# Editing an antibody Fv against a Streptomyces MarR family regulator

The target, a MarR family transcriptional regulator from Streptomyces: MPPPFTTATDRTLMLLPFDKWISIDAVARRAKIDKDTALSVMRAGRRRGVLRTRGKGTAQQVMRVHPGPRRTIRRSAEPER

The starting Fv, with each chain numbered sequentially: VH: QVQLVQSGAEVKKPGSSVKVSCKASGGSISIQKISWVRQAPGQGLEWMGWIYAFFGLVNYAQKFQGRVIITADESSNTAYMELNSLKSEDTAVYYCAKTGVVYDYGENGSPTSFFDIWGQGTMVTVSS VL: DIVLTQTPLSLPVSLGDQASISCRSSQSLVDSSGNNNLHWYLQKPGQSPKLLIYKASTRFSGVPDRFSGSGSGTDFTLKISRVEAEDLGVYFCSQSFQLFLRTFGAGTKLELK

A model of the two together, with the target as the first chain:
């Protein structure tokens, strides 16, 4: 049995390459989910600090990042989602 | 092959609530993305929202936000849709439906989704 | 919201006729991969909808080859080459292009003259 829904999101995030921008469609394809689900997972990953996003709507891209101690300059200027 | 079997017809008074069940067999409900779609008599189809219990995700159509609650119970393998503050215009057949997804091979292929398996429907009648 | 407009709303036929049903979208349904996110469902009398065609032109498993879909962008057509009694019912087009919203056409009732 899969663990709670948080763990399922983590498994999806683990499919994403570090330090490479990929599209929503690529996330959906790698995780074998639809675009709505992919976008919802990406929003969760960004809120947890394990993803960054750029772009808007269906043109959004995501990049998996290593959790770091802090982002000092650019983080305070970036919009939160 | 997953099959979806819904609870029986209900007659309700205005202002009350209804909770329709959708039981899966041949597979786990939690790994299926389940939408709820309704059809008023003689009318077309109206999407209400979805649940994807595997991810702990739920989403509601704006029209129903605040009145609909969609849940799933893995132990009984059942999804539920509860509609509150019923009005006569909520009289409809309510369907649960599984999302199917197809993928093109290739680095930039976009997935396409549709409703591939439907429950048999549950008639809910709201009348004084 | 993407609006799907079906014509005709009622299509009387004789068995053996060819039938043609149109669905027009208020916006293009073509995604970045060139796929049309338009699907066709049949609801036979007293039954739930069943998927017939997805991605505008691909028949779902078990659907007879007398059903064919065509079109791209905003204009789509479902054709039945020779109508049989089991084909009677209401045909809906549906779109899955819009994020977080699925919409359906009003339906086309295929019925005997």
């Amino acid at each position: 049995m899969p663990p709670p829904f948080t763990t399922a999101t983590d498994r999806t995030l683990m499919l994403l390459p570090f330090d490479k921008w990929i599209s929503i469609d690529a996330v959906a394809r790698r995780a074998k989910i639809d675009k709505d689900t992919a976008l919802s997972v990406m929003r969760a990953g960004r809120r947890r600090g394990v993803l960054r996003t750029r772009g808007k709507g269906t043109a959004q891209q995501v990049m998996r990042v290593h959790p770091g101690p802090r982002r000092t300059i650019r983080r305070s200027a970036e919009p939160e989602r | 092959q997953v099959q979806l079997v819904q609870s029986g017809a209900e007659v309700k008074k205005p202002g009350s609530s209804v909770k329709v069940s959708c039981k899966a067999s041949g597979g786990s409900i939690s790994i299926q993305k389940i939408s709820w779609v309704r059809q008023a008599p003689g009318q077309g189809l109206e999407w209400m929202g979805w649940i994807y219990a595997f991810f702990g995700l739920v989403n509601y159509a704006q029209k129903f936000q605040g009145r609909v609650i969609i849940t799933a119970d893995e132990s009984s393998n059942t999804a539920y849709m509860e509609l509150n503050s019923l009005k006569s215009e909520d009289t409809a057949v309510y369907y649960c439906a599984k999302t199917g997804v197809v993928y093109d091979y290739g680095e930039n292929g976009s997935p396409t989704s549709f409703f591939d398996i439907w429950g048999q429907g549950t008639m809910v009648t709201v009348s004084s | 919201d993407i609006v799907l407009t079906q014509t005709p709303l009622s299509l009387p036929v004789s068995l053996g006729d060819q039938a043609s049903i149109s669905c027009r979208s208020s916006q293009s349904l073509v995604d970045s991969s060139g796929n049309n996110n338009l699907h066709w469902y049949l609801q036979k009398p007293g039954q739930s909808p069943k998927l017939l065609i997805y991605k505008a032109s691909t028949r779902f498993s078990g659907v007879p080859d007398r059903f064919s879909g065509s079109g791209s962008g905003t204009d789509f057509t479902l054709k039945i080459s020779r109508v049989e009694a089991e084909d009677l019912g209401v045909y809906f087009c549906s779109q899955s292009f819009q994020l977080f919203l699925r919409t359906f056409g009003a339906g086309t009732k295929l019925e005997l003259k």

All structures here are computed models, and the binding outcomes are predicted from them, not measured.

Round 1. Heavy K33→L/G56→M/S113→N sends computed binding sharply down from the starting design, which remains the reference. Heavy K33 forms a salt bridge with target D34 and a hydrogen bond to T37, and leucine's side chain can make neither. That loss is a plausible cause, but the variant cannot be placed reliably on the target.

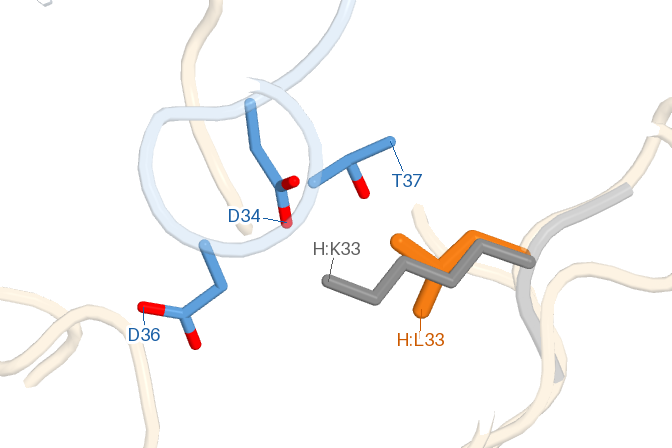
Heavy K33→L overlaid on the reference pose, with the old side chain gray, the new one orange, and target D34, D36 and T37 blue. Throughout, dashed lines are the polar contacts of just the one model drawn; the discussion ignores those that don't recur across predictions.

Round 2. With heavy Y52→S/G56→Y/S110→Y and light F100→E, computed binding falls steeply. The glutamate pairs with target R43 but gives up phenylalanine's packing on D36. Heavy 52 leaves target T37, and heavy 110 loses its hydrogen bond to target D25. New contacts, including heavy Y56 against target P3, apparently cannot compensate.

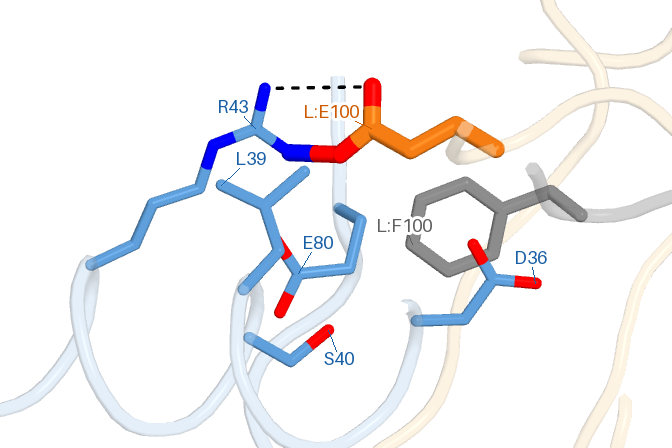
Light F100→E beside target D36, L39 and R43.

Round 3. Heavy P111→T raises computed binding and becomes the reference. Threonine still rests against target A28 and K35 while adding backbone-mediated hydrogen bonds with D25. Unlike proline, it has a backbone NH and a hydroxyl to donate, which probably suits this polar spot, even though neighboring heavy S110 loses its hydrogen bonds.

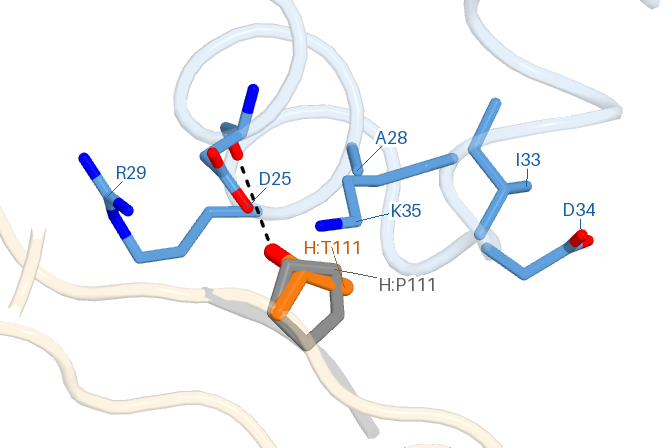
Heavy P111→T beside target D25, A28 and K35.

Round 4. Heavy L57→M/G106→E with light S33→Y/L99→F takes computed binding up, and all four edits are kept. Light L99 touched target G57 and T58; the larger phenylalanine also reaches I24, K35 and L39, a largely nonpolar surface suited to a ring. Light Y33 meets target S23, and light D31 gains a salt bridge to target K35. The heavy edits change little locally, but this round cannot apportion credit.

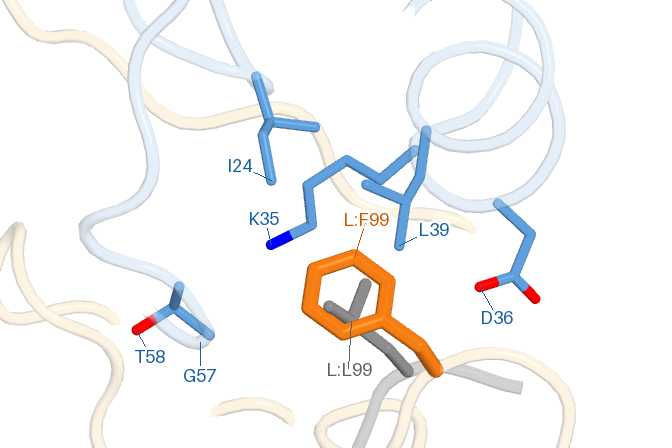
Light L99→F among target I24, K35, L39 and T58.

Round 5. After heavy F55→H/Y103→W/G109→N/T111→Y, computed binding drops far below the reference. No dependable pose emerges, so only the old contacts offer clues. Heavy F55 lies against target A8, T9, I33, T37 and V41, where histidine may be too polar. The other edits add bulk where CDR-H3 already fits closely.

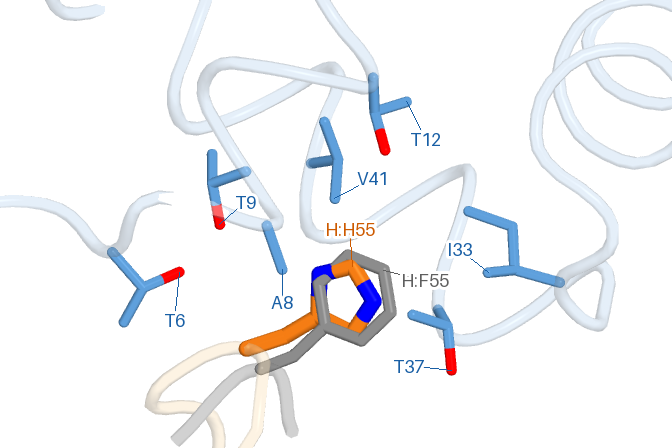
Heavy F55→H near target A8, T9, I33, T37 and V41.

Round 6. Heavy T99→N/S110→F with light D31→G/S32→R lowers computed binding greatly. Light 31 loses its salt bridge to target K35, and light 32 trades hydrogen bonds with target T58 and A59 for a salt bridge to D25. The pose shifts and packing on target D34 is lost, suggesting disruption well beyond CDR-L1.

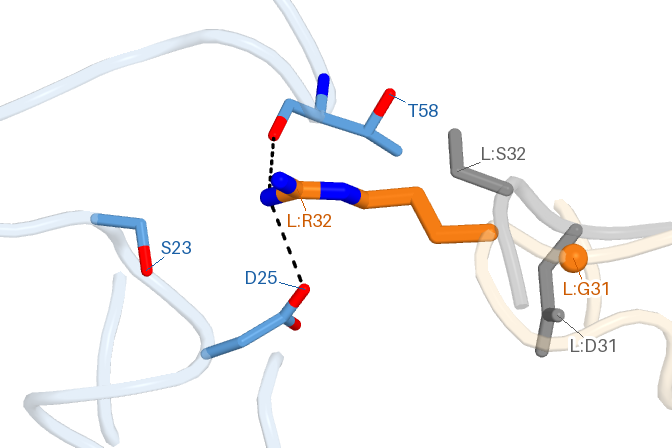
Light D31→G/S32→R near target S23, D25 and T58, with the reference overlaid on the new pose.

Round 7. Heavy K33→Q/V101→Y/Y105→D plus light F100→P brings a large fall in computed binding. Glutamine lacks the charge that pairs heavy K33 with target D34 and D36. Light F100 hydrogen-bonds to target D36 through its backbone, where proline has no NH to offer. Either could matter, though the variant's placement is too uncertain to tell.

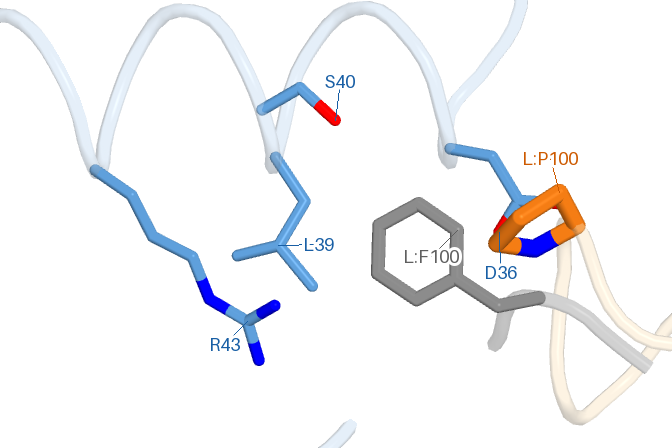
Light F100→P overlaid on the reference pose, near target D36 and L39.

Round 8. Under heavy V101→P/G109→P and light D31→E/F97→V, computed binding goes down sharply. Heavy 101 leaves target I33 and D34, heavy 109 loses its backbone hydrogen bond to target R29, and light 97 comes off target T58. Light E31 keeps its charge yet loses the salt bridge to target K35, while staying near the like-charged D25. Even a conservative swap may spoil an ion pair's geometry.

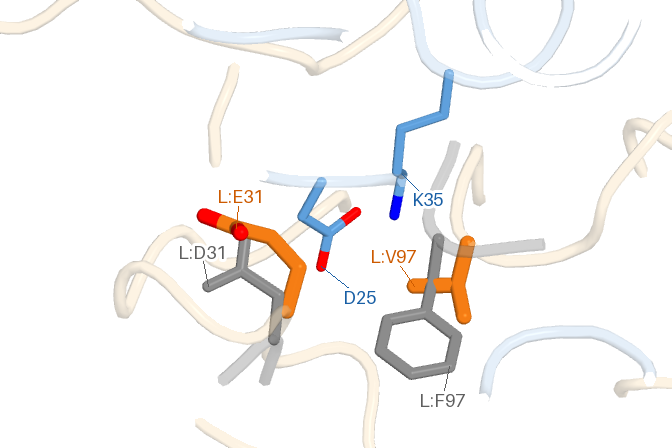
Light D31→E/F97→V near target D25 and K35, with the reference overlaid on the new pose.

Round 9. Heavy Y103→R/E106→Q/S113→R with light F99→L cuts computed binding severely, leaving no trustworthy pose. Arginine at heavy 103 would put positive charge beside target R29 and K32, and leucine at light 99 would probably cover less surface than the ring. Both explanations are inferred from the reference.

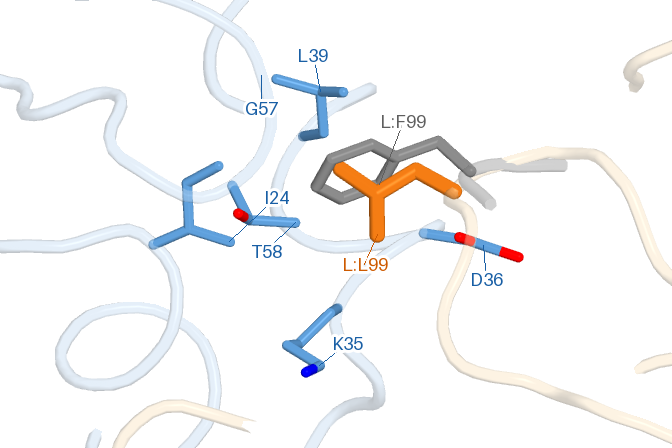
Light F99→L among target I24, K35, L39 and T58.

Round 10. Heavy E106→G leaves computed binding essentially level. Glutamate only grazes target R29, while glycine hydrogen-bonds to it through the backbone. The reference keeps heavy E106, though this reversal suggests it contributed little in round 4.

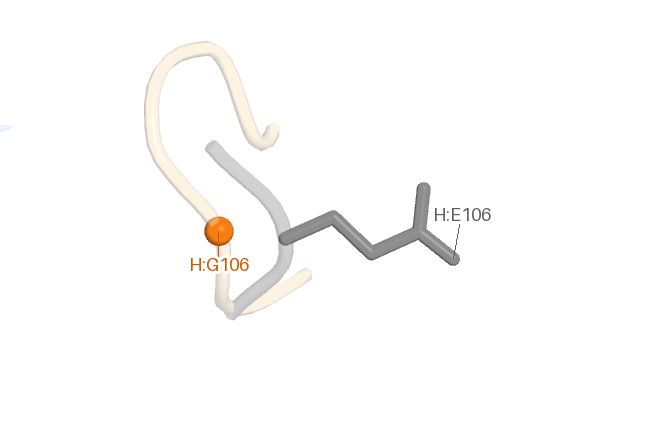
Heavy E106→G, with no target residue near enough to draw.

Round 11. Heavy M57→L with light S96→T/F100→P drives computed binding far down. Proline loses the backbone hydrogen bond to target D36 and the packing on L39. Heavy 57 loosens against target S40, and light 96 has no lasting contact either way. The proline, shared with round 7, is the main suspect, although neither round tests it alone.

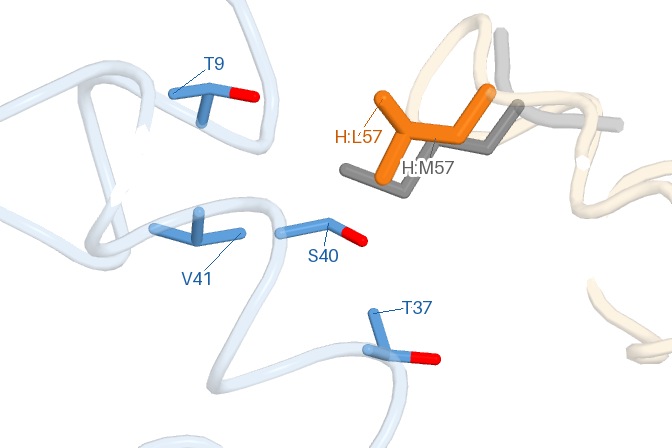
Heavy M57→L near target T37, S40 and V41.

Round 12. With heavy M57→L/Y103→F/Y105→D, computed binding goes down. Heavy F103 still lies against target R29 and K32, but without tyrosine's hydroxyl it loses the hydrogen bonds to the backbone of K32 and I33. Heavy D105 also gives up packing on target R29 and a hydrogen bond to K32, while heavy L57 keeps touching target S40.

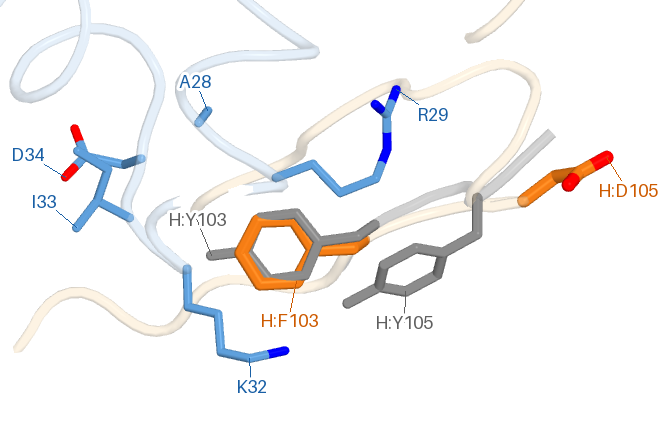
Heavy Y103→F/Y105→D beside target R29, K32 and I33.

Round 13. Heavy Y103→A alone lowers computed binding. Alanine retains contact with target R29 but loses A28, K32 and I33, including the backbone hydrogen bonds. This isolates the tyrosine's value, which probably comes from a ring that lies along long side chains and a hydroxyl that reaches the target's backbone.

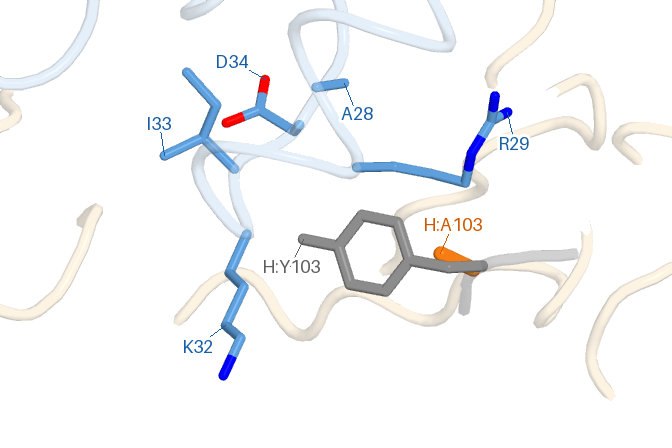
Heavy Y103→A beside target A28, R29, K32 and I33.

Round 14. Heavy Y105→E/T111→P with light F99→L moves computed binding down. Proline removes the hydrogen bonds with target D25, and leucine no longer reaches target I24 or L39, undoing contacts gained in rounds 3 and 4. Heavy E105 finds no stable partner despite target R29 and K32 nearby, so opposite charge does not guarantee a salt bridge.

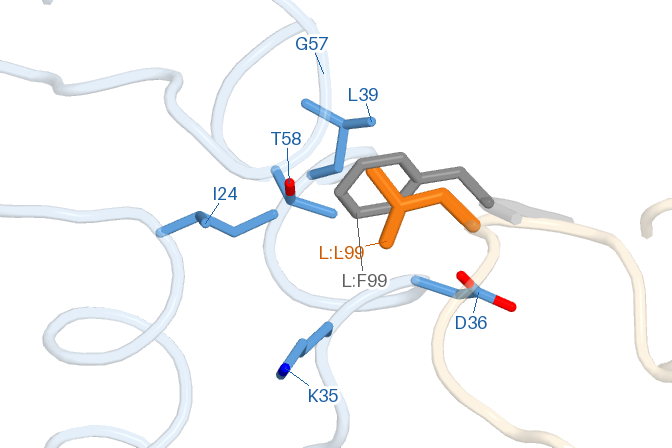
Light F99→L near target I24, L39, G57 and T58.

Round 15. For heavy Y52→V/V101→I/Y105→A with light F99→I, computed binding is far lower. Light I99 holds target L39 and G57 but misses I24, K35 and T58, suggesting that hydrophobicity alone cannot replace the ring. Heavy A105 loses target R29 and K32, and heavy V52 only brushes target T37. Heavy I101 preserves valine's contacts.

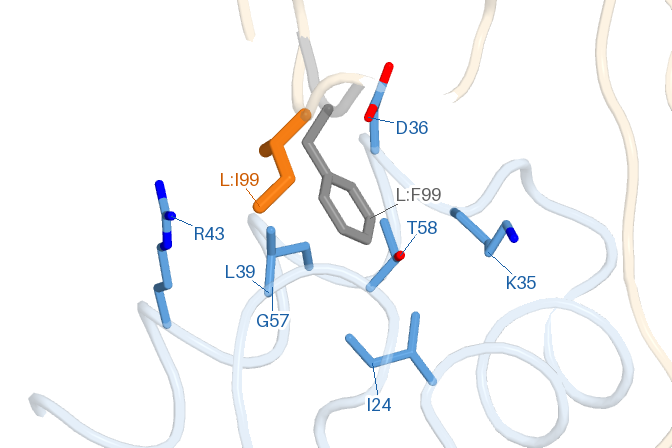
Light F99→I among target I24, K35, L39 and G57.

Round 16. Heavy Y52→T/M57→L/T99→I lifts computed binding, giving a new reference. Heavy T52 hardly meets target T37, while heavy L57 extends beyond target S40 to P3 and T37, and heavy K33 regains its hydrogen bond to target T37. Leucine lacked this reach in rounds 11 and 12, so the smaller residue at heavy 52 may make room. Heavy I99 has no steady target contact to explain any contribution.

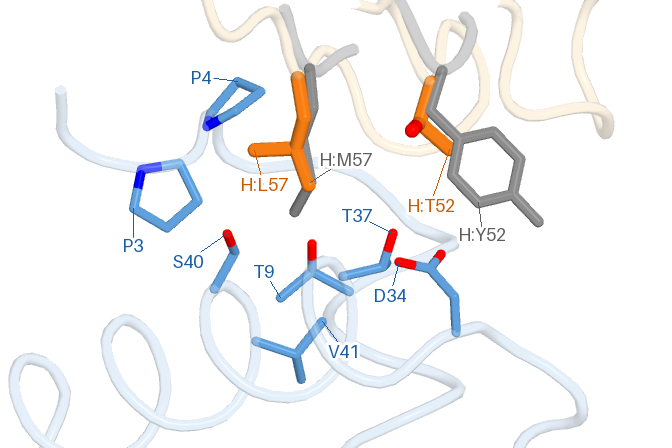
Heavy Y52→T/M57→L near target P3, T37 and S40.

Round 17. Light R102→G by itself sends computed binding steeply down. Its salt bridge with target D36 disappears, as does the one between light D31 and target K35. Heavy K33 now pairs with target D36, but apparently cannot stand in for the arginine.

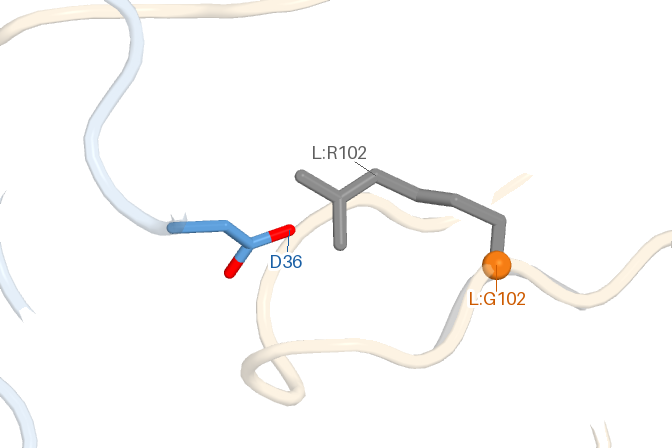
Light R102→G beside target D36.

The best design is the round 16 reference, with a confidently modeled interface and computed binding far above the start. It carries heavy Y52→T/T99→I/G106→E/P111→T and light S33→Y/L99→F.

Its sequence: VH: QVQLVQSGAEVKKPGSSVKVSCKASGGSISIQKISWVRQAPGQGLEWMGWITAFFGLVNYAQKFQGRVIITADESSNTAYMELNSLKSEDTAVYYCAKIGVVYDYEENGSTTSFFDIWGQGTMVTVSS VL: DIVLTQTPLSLPVSLGDQASISCRSSQSLVDSYGNNNLHWYLQKPGQSPKLLIYKASTRFSGVPDRFSGSGSGTDFTLKISRVEAEDLGVYFCSQSFQFFLRTFGAGTKLELK

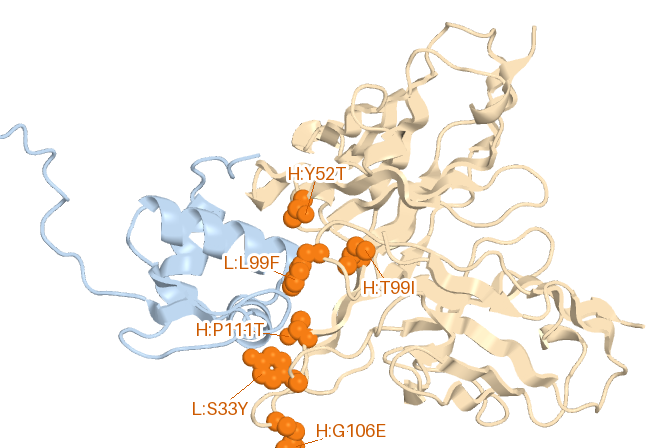
The final complex, with the target pale blue, the binder pale orange, and side chains that differ from the start as orange spheres.

The predictions favor a binder that matches the alternating charges of target D34, K35 and D36 with heavy K33, light D31 and light R102. They also favor tyrosine at heavy 103, packing along target R29 and K32 while bonding to the backbone, and a small hydrogen-bond donor at heavy 111 facing target D25. Single edits support light R102, heavy Y103 and heavy T111 directly.

Less certainly, combined edits point to aromatic rings at heavy 55 and 105 and light 99 and 100, serine at light 32 for target T58 and A59, and leucine at heavy 57 alongside threonine at heavy 52. Heavy 106 accepts either glutamate or glycine. The models argue against stripping the paired charges, shrinking the contacting rings, or placing proline at light 100 or heavy 111, where the backbone hydrogen-bonds to the target.